Biochemist: A phenylalanine on one strand of our target, a DUF4440 domain-containing protein from Halioglobus sp., sits among the site's charged and polar residues, facing a nanobody binder.

The target reads: MDQSHHKVLESQERELVSPDSRKNRSRIAELLADNFEEYGSSGKVFRKSDVLASLGSSVNYSLTDFSFRDIAKGITLVKYRSQTEGQVALRSSIWVQSEGNWRLLHHQATVVPHAT

The starting nanobody reads: QVQLVESGGGLVQPGGSLRLSCVDSRSFLGYLNSNWYRQAPGKERELVAALRLDGSTKYADSVKGRFTISRDNAKNTVYLQMRDLKPEDTAVYYCNLYTPTGLVTFPWGQGTQVTVSS

Modelled complex:
């Protein structure tokens, strides 16, 4: 199937948040574009250096409901749902391919409010 | 490498109070979810309290009504106020900070020992 990169991107999304995978700093650095940005809650922008400075993972995520849109050759939008300890978020990522490798360019999540 | 620094533990009698502190050296606290965990000898690390960015909290059943998690973003500090302490609260307490996405996290600190004995 010519859609095999979608499985690669799903696997890479799982690597980025997996406690075991995050022990490998060099691998995590390979998954991020040099100009990677994440728009965080309250408007903070996180960069590649922020991710790499703090790879001690402490929470497990359940990632579900993946969907993919190939926007252009070597540019894919990935969307999915994440859950950890009762907090749910809808996520979007832009992955770009360079020299055969997919790198995360942009990530953002919208936290789904919990009705208490 | 940035590190979390937990403090405020000590030896206390049953019924006593302690306030634990956890300092975020990167001054990101306003953008992070916060947890306190504890680990007693021979047991797994367990979630004690959680404070989310939206202000919601979660507590282990064993500590509800006795423990309060809070934060002071100006001081980059997360607190755990512990009241009515019991011998079963004896453990090393660890804080844990992370972005909701989990891409920016902190390594575990050394923790702070809380000992409750009569």
């Amino acid at each position: 199937m010519d859609q095999s990169h979608h499985k690669v991107l799903e696997s890479q999304e799982r690597e980025l948040v997996s406690p075991d995978s995050r022990k490998n700093r060099s691998r995590i650095a390979e998954l991020l574009a040099d100009n990677f940005e994440e728009y965080g809650s309250s408007g903070k922008v996180f960069r590649k250096s922020d991710v790499l400075a703090s790879l001690g993972s402490s929470v497990n995520y359940s990632l579900t409901d993946f969907s993919f849109r190939d926007i252009a050759k070597g540019i894919t939008l990935v969307k999915y749902r994440s859950q950890t300890e009762g907090q749910v978020a809808l996520r979007s990522s832009i992955w770009v391919q360079s020299e055969g490798n997919w790198r995360l360019l942009h990530h953002q999540a919208t936290v789904v409010p919990h009705a208490t | 490498q940035v590190q979390l620094v937990e403090s405020g533990g000590g030896l206390v009698q049953p019924g006593g109070s302690l306030r634990l502190s956890c300092v975020d050296s990167r001054s990101f606290l306003g953008y992070l979810n916060s947890n306190w965990y504890r680990q007693a000898p021979g047991k797994e690390r367990e979630l004690v309290a959680a404070l989310r960015l939206d202000g919601s909290t979660k507590y282990a059943d064993s500590v509800k009504g006795r423990f309060t998690i809070s934060r002071d973003n100006a001081k980059n500090t997360v607190y755990l106020q512990m009241r009515d302490l019991k011998p079963e609260d004896t453990a090393v307490y660890y804080c844990n900070l992370y972005t909701p996405t989990g891409l920016v996290t902190f390594p575990w600190g050394q923790g702070t020992q809380v000992t409750v004995s009569s």

How do they fit together?

Structural biologist: Every structure and outcome here is a model's plausible estimate, and none is measured. Numbering runs sequentially along each chain, without an antibody scheme. That phenylalanine is the target's Phe46, contacted by both CDR1 and CDR3. CDR3 also hydrogen-bonds to the target's Arg22, Glu38, Tyr61 and Arg91, while CDR2 reaches its Glu85 and Gln87.

Biochemist: What does T99Y do in CDR3?

Structural biologist: Predicted affinity decreases sharply. The binder's Thr99 rests against target Phe46, its backbone bonded to Tyr61. With tyrosine, no reliable complex emerges, perhaps because the ring has no room.

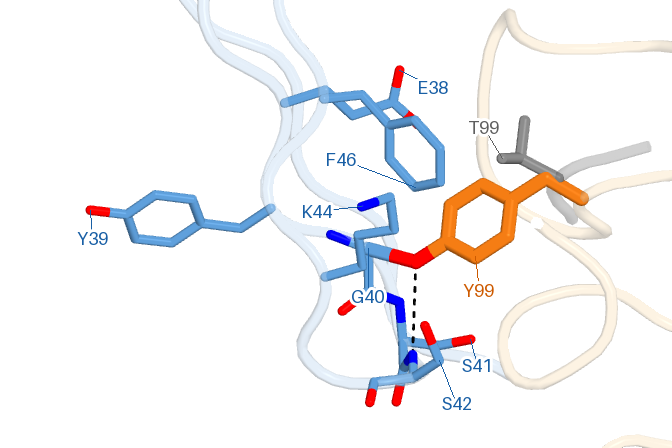
T99Y near target Lys44 and Phe46, with the old side chain gray, the new one orange and target residues blue. Here and below, any dashes link polar atoms that lie close in one sampled model; some don't hold up in repeat predictions, and the text doesn't count them.

Biochemist: And Y31L and N33Y in CDR1, with G102F in CDR3?

Structural biologist: That variant comes out far behind in the prediction. Originally, binder Tyr31 lies against the target's Ser42, Lys44 and Phe46, Asn33 bonds to its Gln87, and Gly102's backbone to its Arg22 and Tyr61. The placement becomes uncertain, and no single mutation can be blamed.

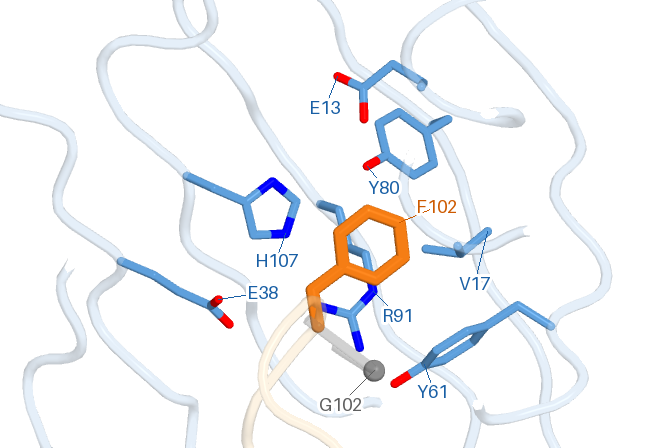
G102F near target Val17, Tyr61 and Arg91.

Biochemist: Suppose Y31L accompanies R26S in CDR1 and R52N in CDR2?

Structural biologist: Predicted affinity decreases steeply, with no dependable arrangement. Binder Arg26 normally bonds to target Asp50 and Ser54, and Arg52 to the backbone of target Glu85. Shorter side chains may not span those gaps, though losing Tyr31's ring could also matter.

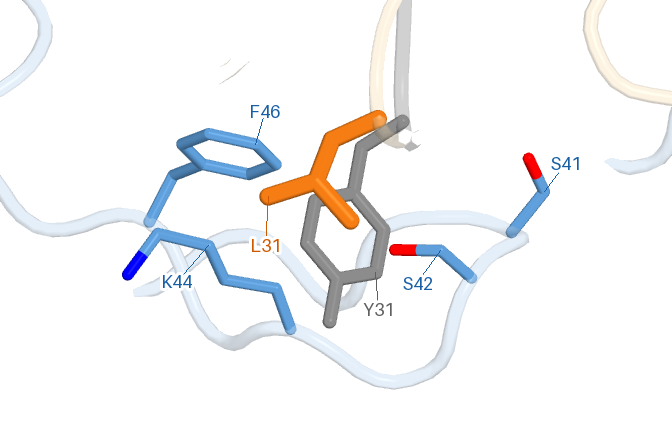
Y31L beside target Ser42, Lys44 and Phe46.

Biochemist: How about F106L in CDR3?

Structural biologist: Predicted affinity is essentially unchanged, so the starting design remains the current lead. The phenylalanine only grazes target Ser54 and Gly56, which suggests its ring contributes little. Leucine's backbone bonds to target Ser57, but binder Thr105 loses a bond to target Gly56.

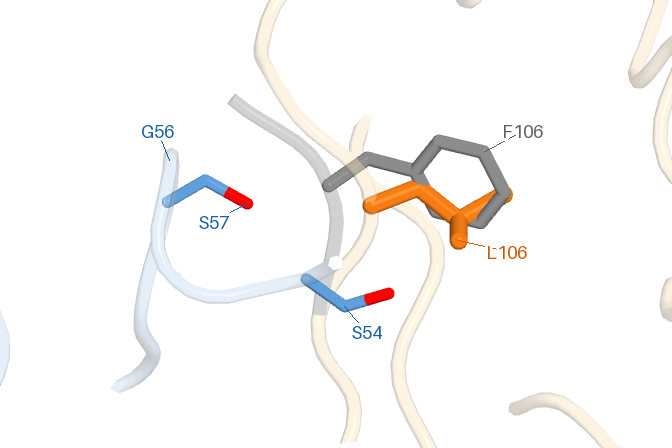
F106L beside target Ser54, Gly56 and Ser57.

Biochemist: What about T101M, G102S and L103I together?

Structural biologist: They come out well behind in the prediction, without a trustworthy complex. This CDR3 stretch ordinarily bonds to the target's Glu38, Arg91, Arg22 and Tyr61, with Leu103 against its Leu16 and His107. Added bulk or altered branching may spoil that fit.

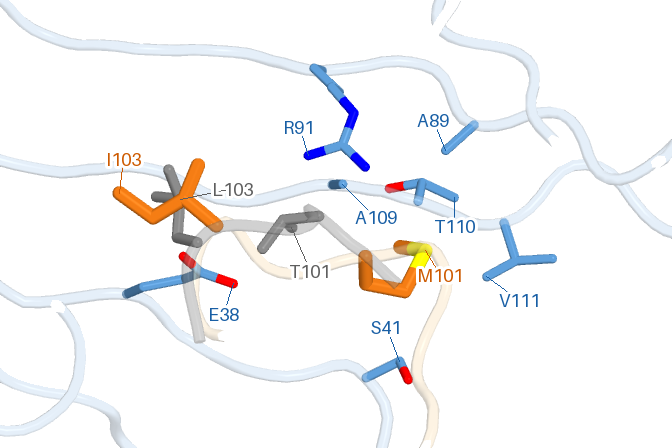
T101M and L103I with target Glu38, Arg91 and Val111.

Biochemist: And T101S alone?

Structural biologist: Predicted affinity increases, making this the current lead. Serine keeps the hydrogen bond to target Glu38 and the backbone bond to Arg91, while giving up threonine's packing against Glu38 and His107. Binder Pro100 now meets target Val111. Dropping the methyl may let the loop settle while preserving the hydroxyl.

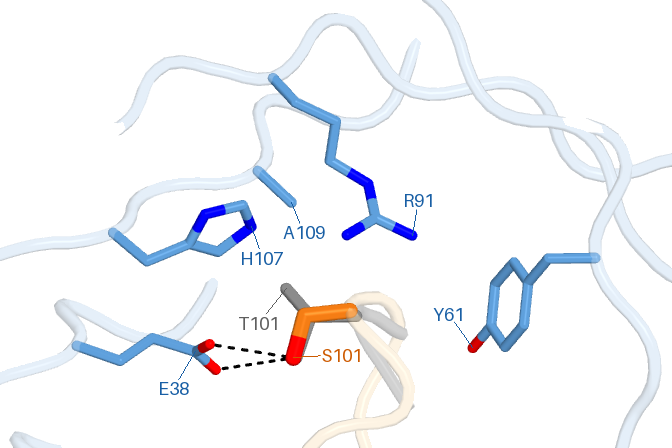
T101S among target Glu38, Arg91 and His107.

Biochemist: What happens with Y98R in CDR3?

Structural biologist: It comes out ahead in the prediction and joins Ser101 in the current lead. Tyrosine simply packs against target Val59. Arginine keeps that contact, adding a hydrogen bond to target Tyr61 and a salt bridge to Glu85. The charge pairing plausibly outweighs hydrogen bonds lost by binder Thr99 and Thr105.

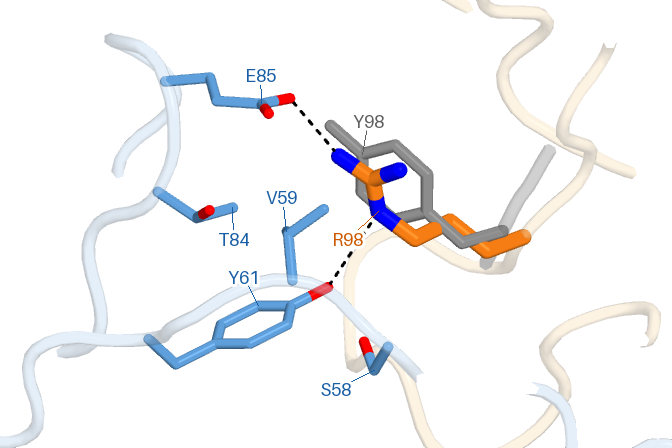
Y98R with target Val59, Tyr61 and Glu85.

Biochemist: And N96S, at the base of CDR3?

Structural biologist: Predicted affinity decreases, so asparagine stays. Although it bonds to target Ser58 in the starting design, it has no persistent target contact in the current lead, and neither does serine. The contacts leave this result unexplained.

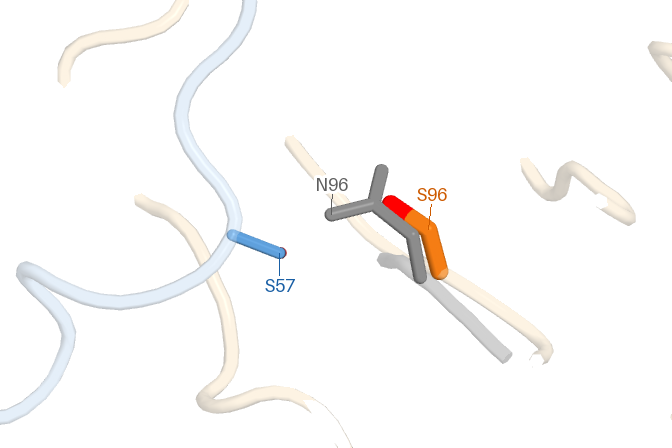
N96S near target Ser57.

Biochemist: How does Y31W fare with T105S and P107Y in CDR3?

Structural biologist: It comes out far behind in the prediction. Tryptophan still lies against target Ser42 and Lys44, and the new tyrosine against Gly56, as proline does. Serine bonds to target Ser54 and Ser57 but lacks threonine's backbone pairing with Ser54 and Gly56 and its packing on Gly56 and Ser58. A looser hold on that loop is one possible cause.

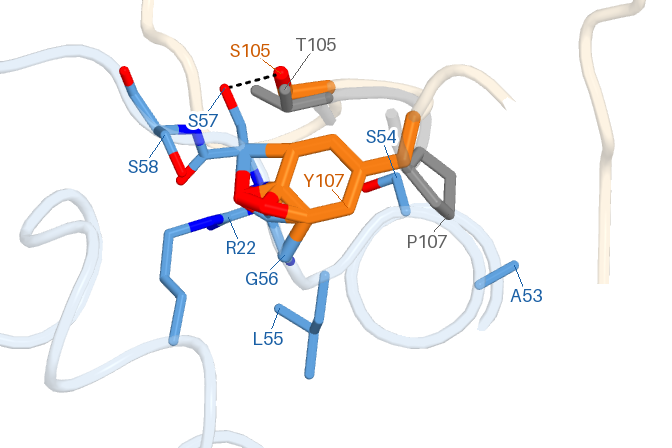
T105S and P107Y along the target loop from Ser54 to Ser58.

Biochemist: What do R98G, S101N and G102M do together?

Structural biologist: Predicted affinity decreases greatly, and the binder's position is unresolved. Glycine cannot make Arg98's salt bridge to target Glu85, and the other mutations enlarge residues bonded to target Glu38, Arg91, Arg22 and Tyr61. Either effect could contribute.

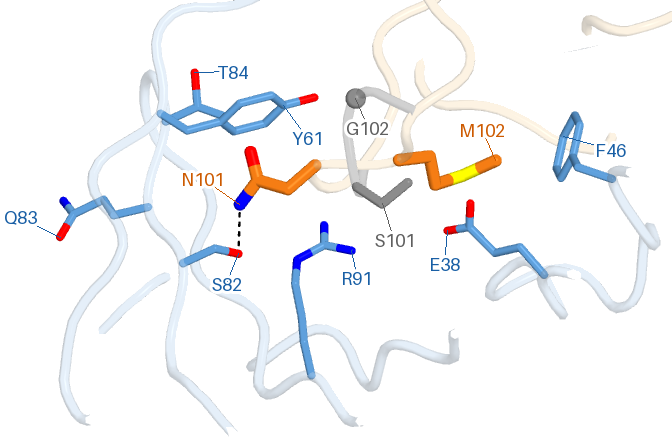
S101N and G102M near target Glu38, Tyr61 and Arg91.

Biochemist: What about F28L in CDR1?

Structural biologist: It comes out about level in the prediction and is not kept. Phenylalanine touches target Lys44 and Phe46, whereas leucine reaches only Lys44. This particular aromatic contact seems dispensable.

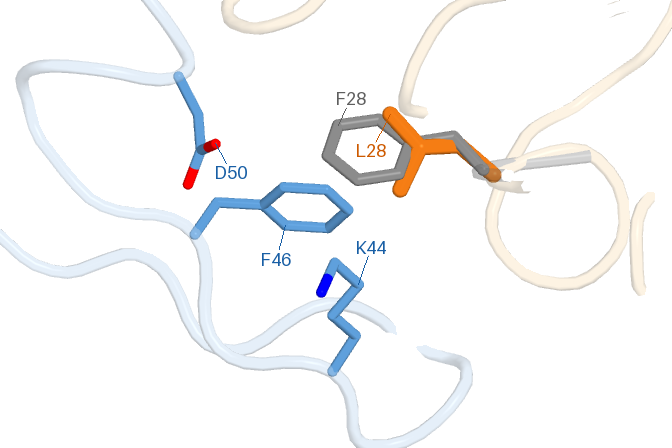
F28L beside target Lys44 and Phe46.

Biochemist: And N35H, also in CDR1?

Structural biologist: Predicted affinity holds roughly steady, and the current lead stands. Both side chains merely brush target Glu85, so there is probably little to gain or lose.

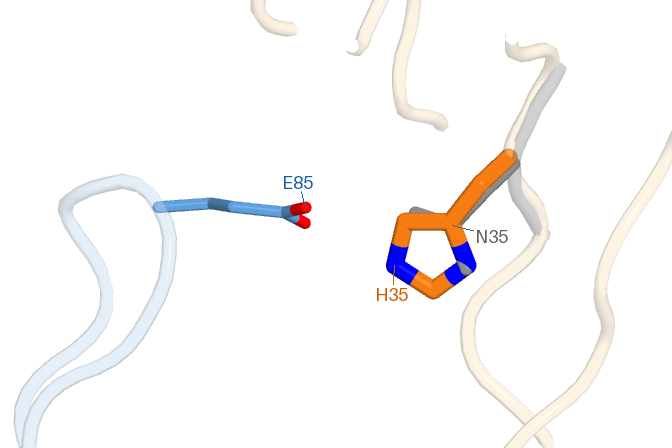
N35H near target Glu85.

Biochemist: How about L32F and N33D in CDR1, with T105N?

Structural biologist: Predicted affinity increases, and all three enter the current lead. Phenylalanine takes over leucine's contact with target Phe46, and aspartate preserves the bond to Gln87. Asparagine keeps the backbone pairing with target Ser54 and Gly56, adding hydrogen bonds to Gly56's backbone and Ser58. Binder Arg98 and Trp108 also engage that serine, while some CDR1 contacts lapse. Ring packing and extra polar bonds may both help, but the credit is shared.

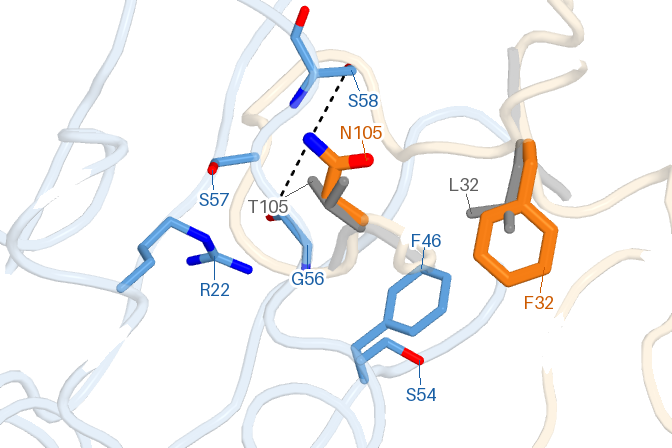
T105N and L32F with target Phe46, Ser54, Gly56 and Ser58.

Biochemist: What comes of N96Y, S101R and F106L?

Structural biologist: The variant falls far behind in the prediction, with no convincing complex. Binder Asn96 and Phe106 hardly contact the target, whereas Ser101 bonds to its Glu38 and Arg91. Since F106L alone is neutral in the starting design, I suspect crowding by arginine or tyrosine.

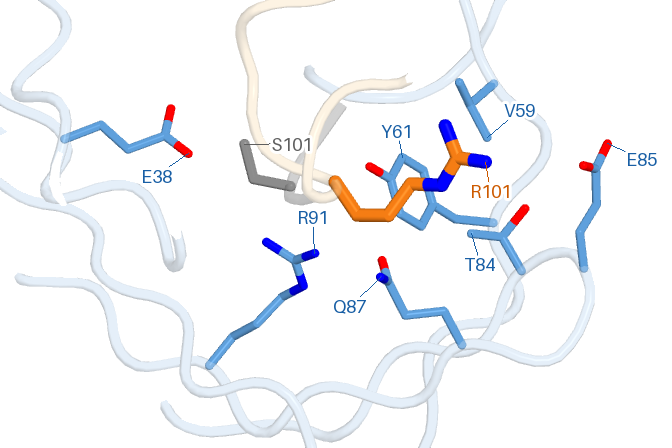
S101R near target Glu38, Tyr61 and Arg91.

Biochemist: And F32P?

Structural biologist: Predicted affinity decreases markedly. Proline loses the contact with target Phe46, and binder Tyr31 comes away from target Lys44. Besides removing a large hydrophobic surface, proline restricts the backbone and may reshape CDR1.

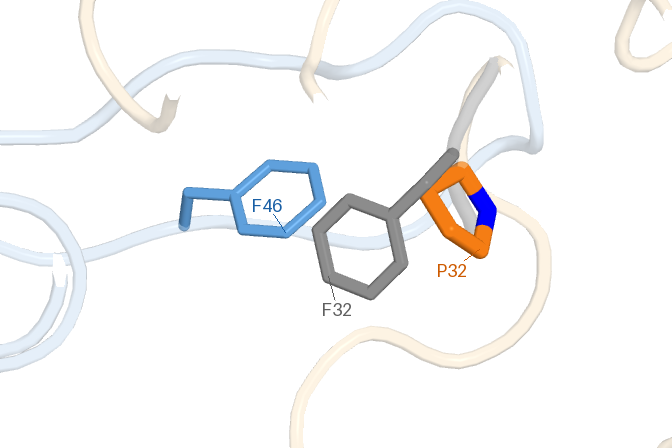
F32P beside target Phe46.

Biochemist: What about R98L, G102N and N105I?

Structural biologist: They come out a long way behind in the prediction, and no credible arrangement remains. Leucine cannot form Arg98's salt bridge to target Glu85, nor isoleucine Asn105's side-chain bonds to the target's serine-rich loop. Asparagine may also crowd the spot where Gly102 meets target Arg22 and Tyr61.

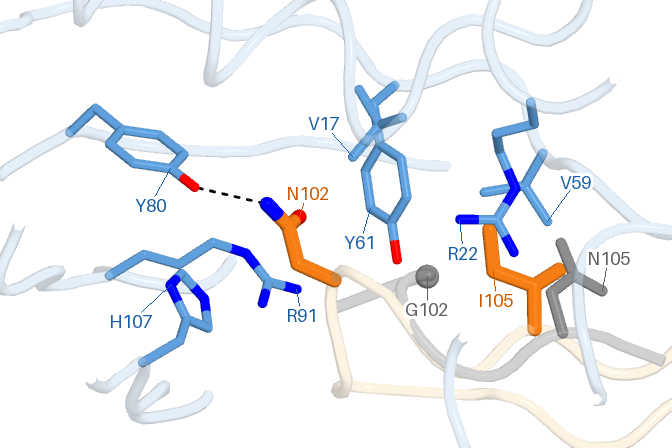
N105I and G102N with target Arg22, Val59 and Tyr61.

Biochemist: So which design is best overall?

Structural biologist: The one carrying L32F, N33D, Y98R, S101 from T101S, and T105N. It comes out far ahead of the start in the prediction, with a confidently modelled interface.

Its sequence is: QVQLVESGGGLVQPGGSLRLSCVDSRSFLGYFDSNWYRQAPGKERELVAALRLDGSTKYADSVKGRFTISRDNAKNTVYLQMRDLKPEDTAVYYCNLRTPSGLVNFPWGQGTQVTVSS

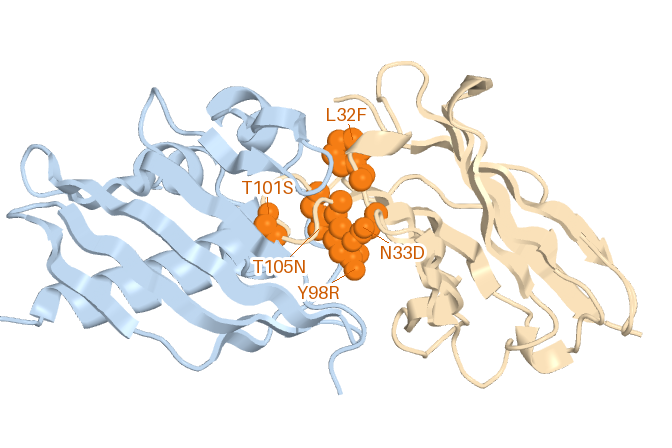
The final complex, with the target pale blue, the binder pale orange and side chains differing from the start as orange spheres.

Biochemist: What does this target want from a binder?

Structural biologist: The predictions favor a closely fitted CDR3: arginine at binder position 98 to pair with target Glu85, and a small hydroxyl at 101 for target Glu38. Those two preferences rest on single mutations. Binder Gly102 and Leu103 supply backbone bonds to target Arg22, while Leu103 and Val104 provide hydrophobic packing, neither tested alone.

Target Phe46 seems to suit a hydrophobic partner at binder position 32 and a compact one at 99. Polar residues at 33 and 105 fit target Gln87 and the serine-rich loop, though the evidence for aspartate and asparagine comes from a combination. Binder positions 28, 35 and 106 tolerate the substitutions tried.

The predictions argue against tyrosine at 99, proline at 32 and serine at 96. Enlarging 101 or 102 also looks risky, although every such variant carries other mutations too.